# Changing a nanobody against ribonuclease VapC

The target is ribonuclease VapC from Actinomycetota: MIYLDSCALLKFIKPEPESQALRAWRAALPEGTELLTSDLARLEITRTLHRAGVDPQRIAYFVAQAVRGVYLIDLTSTVLARATAYQTPRLGTLDSLHLATADPFRVGLTAFVTYDSELAKAAADFGLPVHAPA

The starting binder is this nanobody, numbered sequentially along its chain: DVQLVESGGGLVQAGGSLRLSCAASGFTFSSYLTYWGRQAPGKGREWVSGINRSGGITYYADSVKGRFTISRDNAKNTLYLQMNNLKPEDTALYYCARLGLGGEPASYWGQGTQVTVSS

This is the structural model for those sequences.
């Protein structure tokens, strides 16, 4: 299984420096590889597209394209409680939610994909297999 | 058209066992990640156990690890939860769910089946 945060998912719908490498890496994954993210990612992508001035009537379409083929994990009370319990001082709220969402799946997780340096550092410290194709 | 129907709940004494079943219809069951959740009185929803599409990889909340076993039968479109060594704190409404795939609603879940563990 592969977990992707919102910054990784955005690269599927907008051309960024790492977008080609990320798409190539995804295409090379074994057949039937399961892709996961938090339902939070839909909110994060939506807010990013609004800030970029994307036509409001097209945003839902682009969000759907960014998460296409990716399982969306609900923000449950268990996720919120786990995120609250992290003691790492520089871990932001959204990053803590991504870690808490991915953690139950760690036994089957072959990559935790992020381009955020603070999230990558925290994920590596928790023993998650951090990856950022470039 | 998506339906998830839970069964097998009931009243059981502490230390006892129950097996929950979830009958799925209206979608290609084998194409989706699925999980069991529960909701105790006065508490939010708690994730209990999940399973990948093939059934080869299983996940458990720490509170149930070693006591509960999730499984699935893709030929019968059924998800199972074997619950052993039940405790009063396991008392909850148990529901099965299908994880949302991008471009679809986030998730679907059933009405649930009540499990009550008496001391």
């Amino acid at each position: 299984m592969i977990y992707l945060d919102s910054c990784a998912l955005l690269k599927f719908i907008k051309p960024e420096p790492e977008s080609q490498a990320l798409r190539a890496w995804r295409a090379a994954l074994p057949e039937g590889t399961e892709l996961l993210t938090s339902d939070l990612a839909r909110l994060e992508i939506t807010r990013t597209l609004h800030r970029a001035g994307v036509d409001p009537q097209r945003i839902a379409y682009f969000v759907a394209q960014a998460v296409r083929g990716v399982y969306l994990i609900d923000l449950t009370s268990t996720v919120l409680a786990r995120a609250t319990a992290y003691q790492t001082p520089r871990l932001g709220t959204l990053d803590s939610l991504h870690l808490a969402t991915a953690d139950p799946f760690r036994v089957g997780l072959t990559a935790f994909v992020t381009y955020d340096s603070e999230l990558a550092k925290a994920a590596a410290d928790f023993g998650l297999p951090v990856h950022a194709p470039a | 058209d998506v339906q998830l129907v839970e069964s097998g709940g009931g009243l059981v004494q502490a230390g006892g066992s129950l097996r929950l079943s979830c009958a799925a219809s209206g979608f290609t069951f084998s194409s989706y990640l699925t999980y069991w959740g529960r909701q105790a009185p006065g508490k939010g929803r708690e994730w209990v156990s999940g399973i990948n599409r093939s059934g080869g990889i299983t996940y458990y909340a720490d509170s149930v690890k070693g006591r509960f076993t999730i499984s699935r039968d893709n030929a019968k479109n059924t998800l199972y939860l074997q619950m052993n060594n039940l405790k009063p704190e396991d008392t909850a409404l148990y529901y099965c769910a299908r994880l949302g795939l991008g471009g679809e609603p986030a998730s679907y879940w059933g009405q649930g089946t009540q499990v009550t563990v008496s001391s």

All structures and binding outcomes here are computed predictions rather than measurements.

## L101→P

Before L101→P goes on the order sheet, is it predicted to hurt binding? Yes, binding suffers, and the starting design remains the current lead. In the binder's CDR3 loop, L101 rests against target G69, V70 and Y71. With proline, the complex cannot be modelled reliably. Proline's ring restricts the backbone and removes its amide hydrogen, which may distort this stretch of the loop.

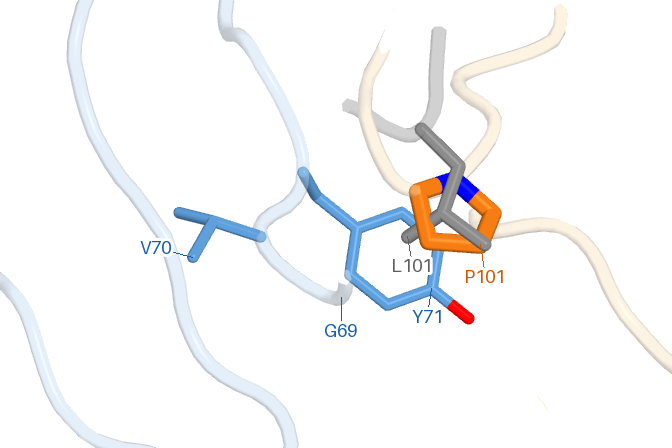
L101→P beside target G69, V70 and Y71, with the old side chain gray, the new one orange and target residues blue. Throughout, dashed lines are the polar contacts of just the one model drawn; the description keeps to bonds found in a majority of the models.

## N52→R

Is the N52→R candidate a weaker or stronger partner for VapC? Weaker, the prediction suggests. N52, in CDR2, only grazes target M1 and E34, whereas arginine lies against both and forms a salt bridge with E34. However, binder W47 loses its backbone hydrogen bond to target T78, and binder I57 leaves target G108. Accommodating the longer side chain may cost more than the charge pair returns.

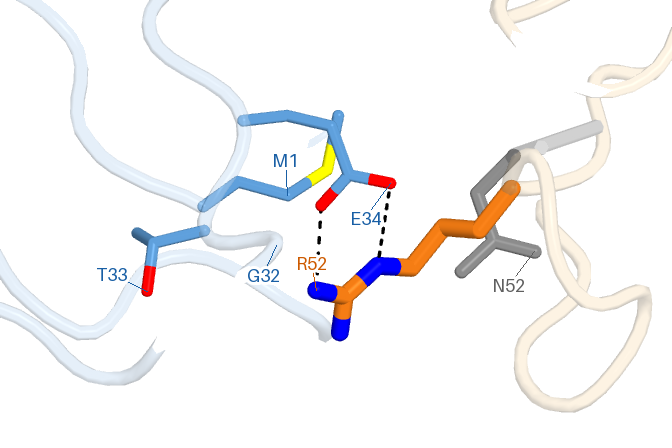
N52→R near target M1, G32, T33 and E34.

## L101→R + A106→P

Does predicted binding rise after L101→R + A106→P in CDR3? No, it stays flat, and the pair is not kept. Arginine preserves leucine's contacts with target G69, V70 and Y71 and adds a hydrogen bond to Y71. A106 only brushes the target, and proline makes no lasting contact. Elsewhere, binder L33 gains a backbone hydrogen bond to target Y71 while binder W47 loses its bond to target T78, so gains and losses may cancel.

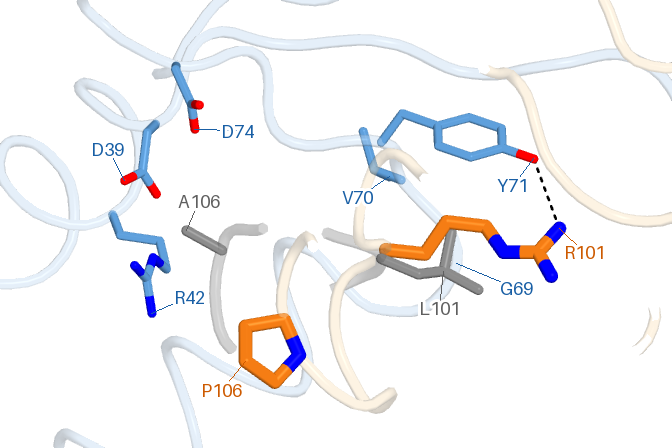
L101→R + A106→P with target D39, R42, G69, V70, Y71 and D74.

## G102→Q

Suppose G102→Q is introduced into CDR3. What happens to binding? It is predicted to weaken. G102 makes a backbone-to-backbone hydrogen bond with target V70. Glutamine gives this up, instead bonding to the backbone of target A64 and touching A64 and R68, while binder L101 slips off target G69 and V70. The new contacts seem a poor substitute for the close backbone approach that glycine allows.

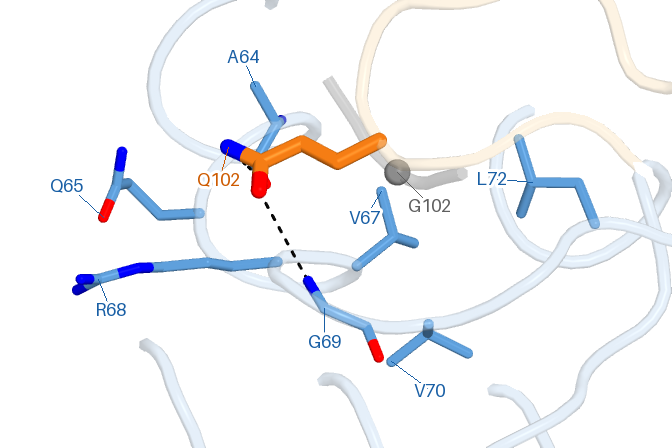
G102→Q among target residues including A64, R68, G69 and V70.

## N52→H

Should N52→H be considered a downgrade from the current lead? Yes, a predicted downgrade. Asparagine sits at the fringe of target M1 and E34, and the histidine candidate has no dependable placement to show what replaces those light contacts. Since arginine also fares worse, this CDR2 position may prefer a small side chain.

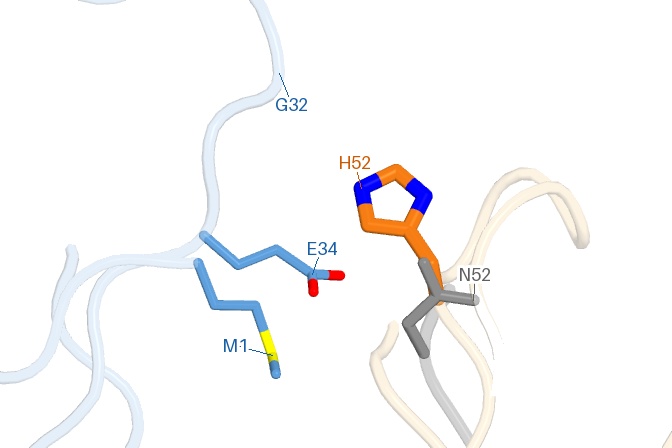
N52→H near target M1, G32 and E34.

## G102→K

Before ordering G102→K, should we expect it to hurt binding? Yes, predicted binding suffers badly. The model no longer settles on a convincing complex, so the fate of the backbone bond to target V70 is unclear. Lysine may crowd a spot suited to glycine, and its positive charge near target R68 could add to the penalty.

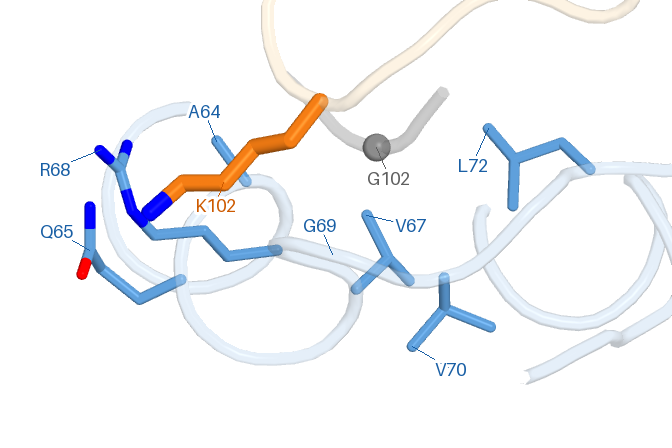
G102→K laid onto the earlier design's pose, near target A64, R68, V70 and L72.

## L33→D

Does L33→D make a weaker or stronger partner for the target? Far weaker, by prediction. L33, in CDR1, nestles against target E34 and Y71, while the aspartate candidate cannot be placed with confidence. A short, charged side chain probably covers the tyrosine ring poorly, and it may also repel the negatively charged E34.

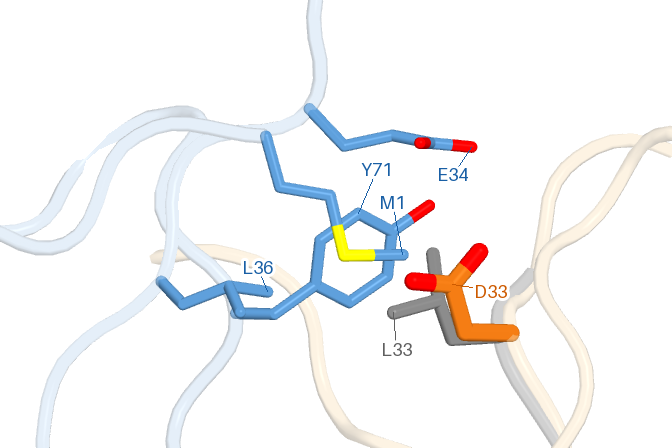
L33→D laid onto the earlier design's pose, with target M1, E34, L36 and Y71.

## L99→F

Suppose CDR3 receives L99→F. What happens to predicted binding? Very little, so leucine stays. L99 touches target I73, and phenylalanine extends that contact to target Y71 and F105. Binder R53 also gains contact with target G32, but binder W47 loses its backbone bond to target T78. Covering more of this hydrophobic patch brings no net benefit here.

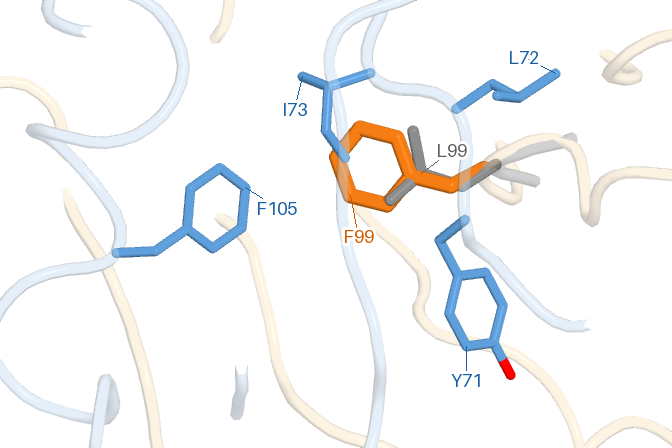
L99→F against target Y71, L72, I73 and F105.

## G102→K + G103→A

Is G102→K + G103→A a downgrade from the current lead? Yes, a large one in the prediction. In the current lead's CDR3, G102 bonds to the backbone of target V70 and G103 skims target A64 and V67. The candidate's binding geometry is uncertain. G102→K is very damaging alone, so this result says little about alanine at 103.

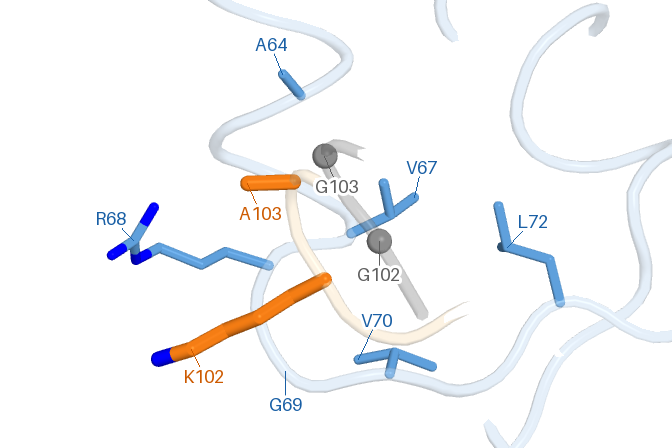
G102→K + G103→A laid onto the earlier design's pose, near target A64, V67, R68 and V70.

## R53→K + G102→K

Would it be fair to call R53→K + G102→K a downgrade? Yes, predicted binding is far worse. R53, in CDR2, hydrogen-bonds to the backbone of target G32 and holds target E34 through packing, a backbone bond and a salt bridge. Neither lysine can be located reliably. R53→K preserves the positive charge, but G102→K could account for the whole loss, leaving the effect at 53 unknown.

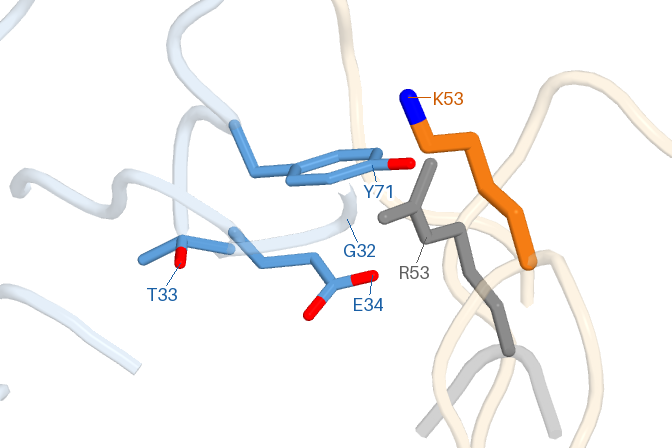
R53→K beside target G32, T33, E34 and Y71.

## G102→V

Before G102→V joins the order, is it expected to hurt binding? Yes, severely. Where glycine pairs with the backbone of target V70, valine yields no trustworthy arrangement. Polar, charged and hydrophobic replacements have now all lost ground, suggesting that this position depends on glycine's small size or the backbone angles it permits.

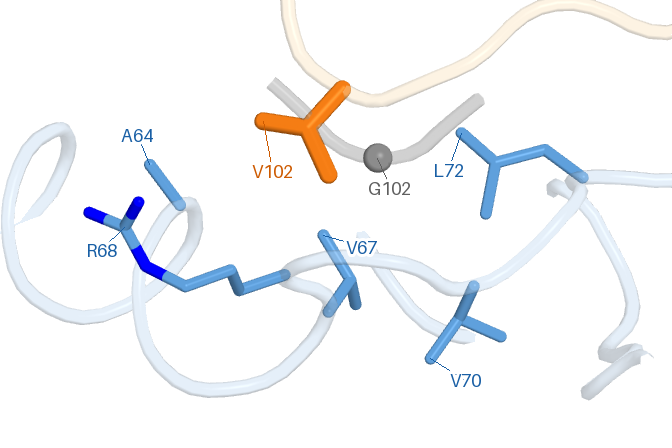
G102→V with target A64, V67, R68, V70 and L72.

## S107→T

Is the S107→T candidate a weaker or stronger partner? Weaker, as modelled. Both serine and threonine at this CDR3 position hydrogen-bond to target D74, so the local contacts do not explain the result. Binder W47 loses its backbone bond to target T78, but that also happens in candidates that hold level.

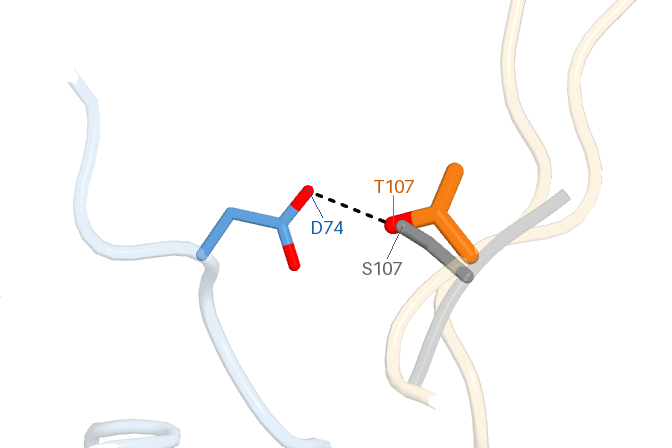
S107→T next to target D74.

## Y59→L + L101→R

Does computed binding rise after Y59→L + L101→R? Yes, it rises, and this candidate becomes the current lead. In CDR2, leucine keeps tyrosine's hydrophobic contacts with target M1, F105 and V107 but releases P104. In CDR3, arginine lies along target G69, V70 and Y71 as leucine did, plausibly using its hydrocarbon stem.

Elsewhere, binder L33 gains a backbone bond to target Y71, binder N52 settles against target E34, and the backbone bond from binder R45 moves from target S77 to T78. Binder Y35 and W47 lose their bonds to target D74 and T78, respectively. The earlier neutral pair containing L101→R hints that Y59→L matters, but neither change is tested alone, so the credit belongs to the pair.

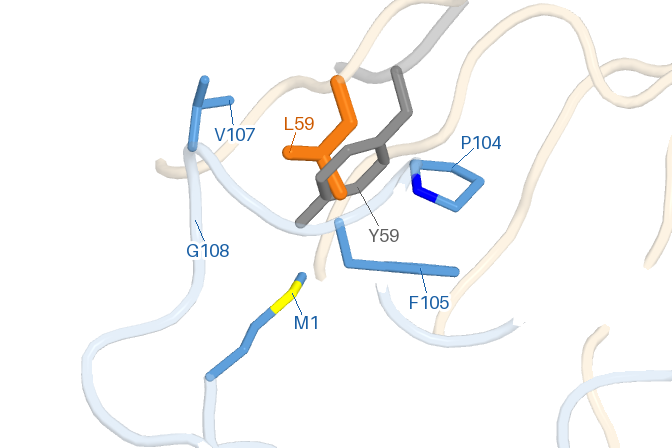
Y59→L against target M1, P104, F105, V107 and G108.

## L99→P

Suppose L99→P is added to the current lead. What happens to binding? It is predicted to improve, and the change is carried forward. By now L99 touches target Y71 and I73. Proline keeps both contacts, and binder L33 gains one with target F105. Since the larger phenylalanine was neutral in the starting design, the benefit may come from stiffening CDR3 in a suitable shape rather than covering more surface.

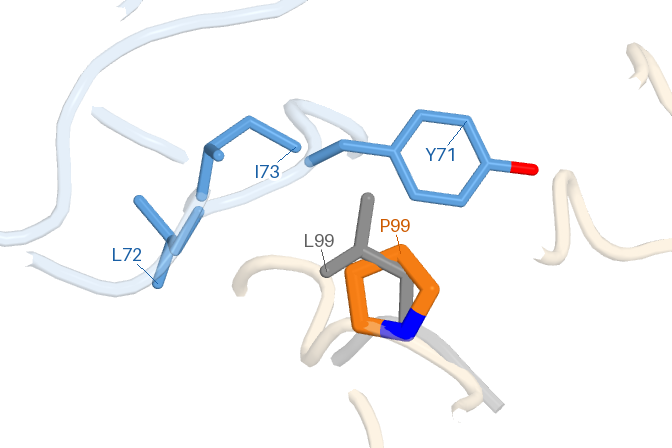
L99→P beside target Y71, L72 and I73.

## L33→V

Should L33→V count as a downgrade from the current lead? Yes, the prediction makes it one. Here L33 reaches target M1, Y71 and F105 and makes a backbone bond to Y71. Valine touches target E34 and Y71 but loses the rest. Binder I57, R101 and G102 also lose contacts, although binder A106 and S107 gain some. Valine is still hydrophobic, so leucine's reach and shape seem to matter too.

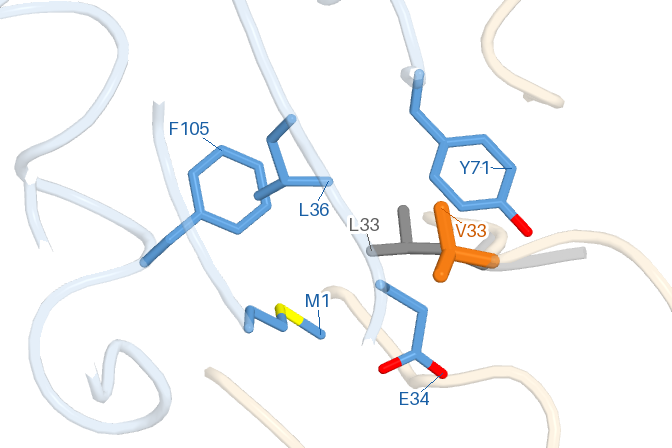
L33→V among target M1, E34, L36, Y71 and F105.

## R53→H

Before R53→H goes on the order sheet, does it hurt predicted binding? No, it is essentially neutral, and arginine stays. Histidine preserves the contacts with target G32 and the backbone bond to target E34, replacing the salt bridge with a hydrogen bond. Binder N52 loses touch with that glutamate. A full positive charge therefore seems dispensable at this CDR2 position.

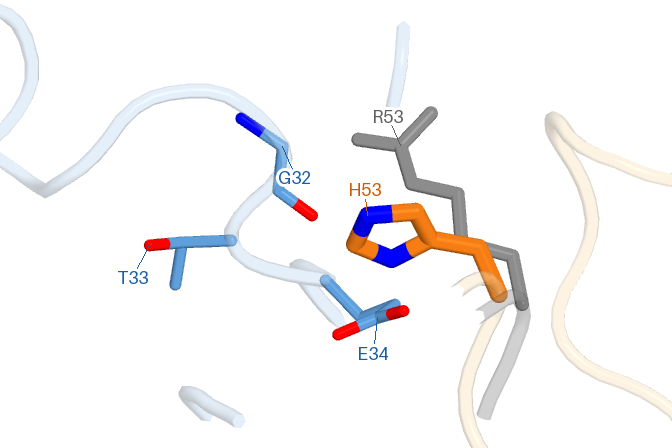
R53→H with target G32, T33 and E34.

## G103→E

Does modelled binding rise after G103→E? Yes, it rises, and the change joins the current lead. G103, in CDR3, has no persistent target contact, whereas glutamate forms a salt bridge with target R68. Binder S107 also regains its hydrogen bond to target D74. These gains apparently outweigh binder R101 leaving target G69 and V70, and binder G102 losing the backbone bond it had formed with target G69.

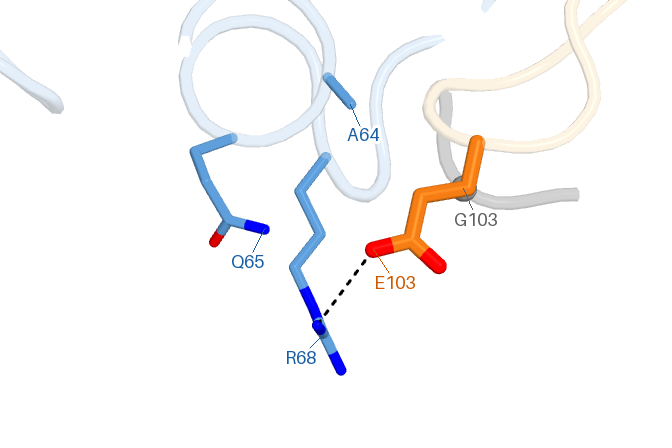
G103→E near target A64, Q65 and R68.

## L33→S

Is the L33→S candidate a weaker or stronger partner for VapC? Much weaker, according to the prediction. L33 leans on target Y71 and makes a backbone bond to it, but serine leaves the complex without a well-defined arrangement. Taken with aspartate and valine, this suggests that shortening this CDR1 side chain is costly, and making it polar as well is more so.

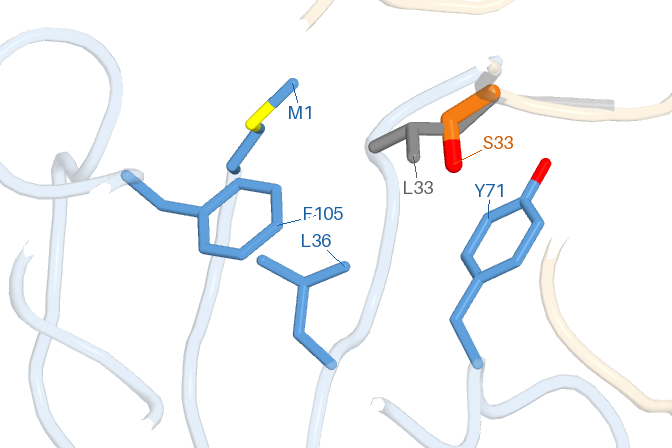
L33→S laid onto the earlier design's pose, with target M1, L36, Y71 and F105.

## Y59→L + L99→P + L101→R + G103→E

The best design carries these four changes. It is predicted to bind far better than the starting nanobody, and its interface is modelled with confidence.

Its sequence is: DVQLVESGGGLVQAGGSLRLSCAASGFTFSSYLTYWGRQAPGKGREWVSGINRSGGITLYADSVKGRFTISRDNAKNTLYLQMNNLKPEDTALYYCARPGRGEEPASYWGQGTQVTVSS

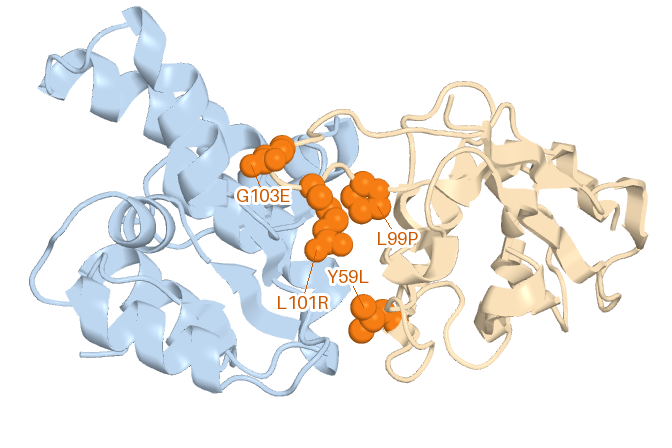
The whole final complex, with the target pale blue, the binder pale orange and the side chains of Y59→L + L99→P + L101→R + G103→E as orange spheres.

The predictions favor a binder built around the target strand from Y71 to I73. Binder G100 and G102 pair with the backbone of target L72 and V70, while binder S31, Y32, L33, P99 and R101 gather around target Y71. Among the residues tried, the preferences are glycine at 102, leucine at 33 and proline at 99.

Around that core, they favor hydrophobic leucine at binder position 59 against target M1, F105 and V107, in combination with arginine at 101. An acidic side chain at 103 suits target R68, serine at 107 suits target D74, and either arginine or histidine at 53 can hydrogen-bond near target G32 and E34. The binder's framework contributes too, with R45, W47 and W109 meeting target T78, P104 and D74, respectively.

The predictions argue against adding a side chain at binder position 102, and against short or polar residues at 33, bulky ones at 52, proline at 101 and threonine at 107.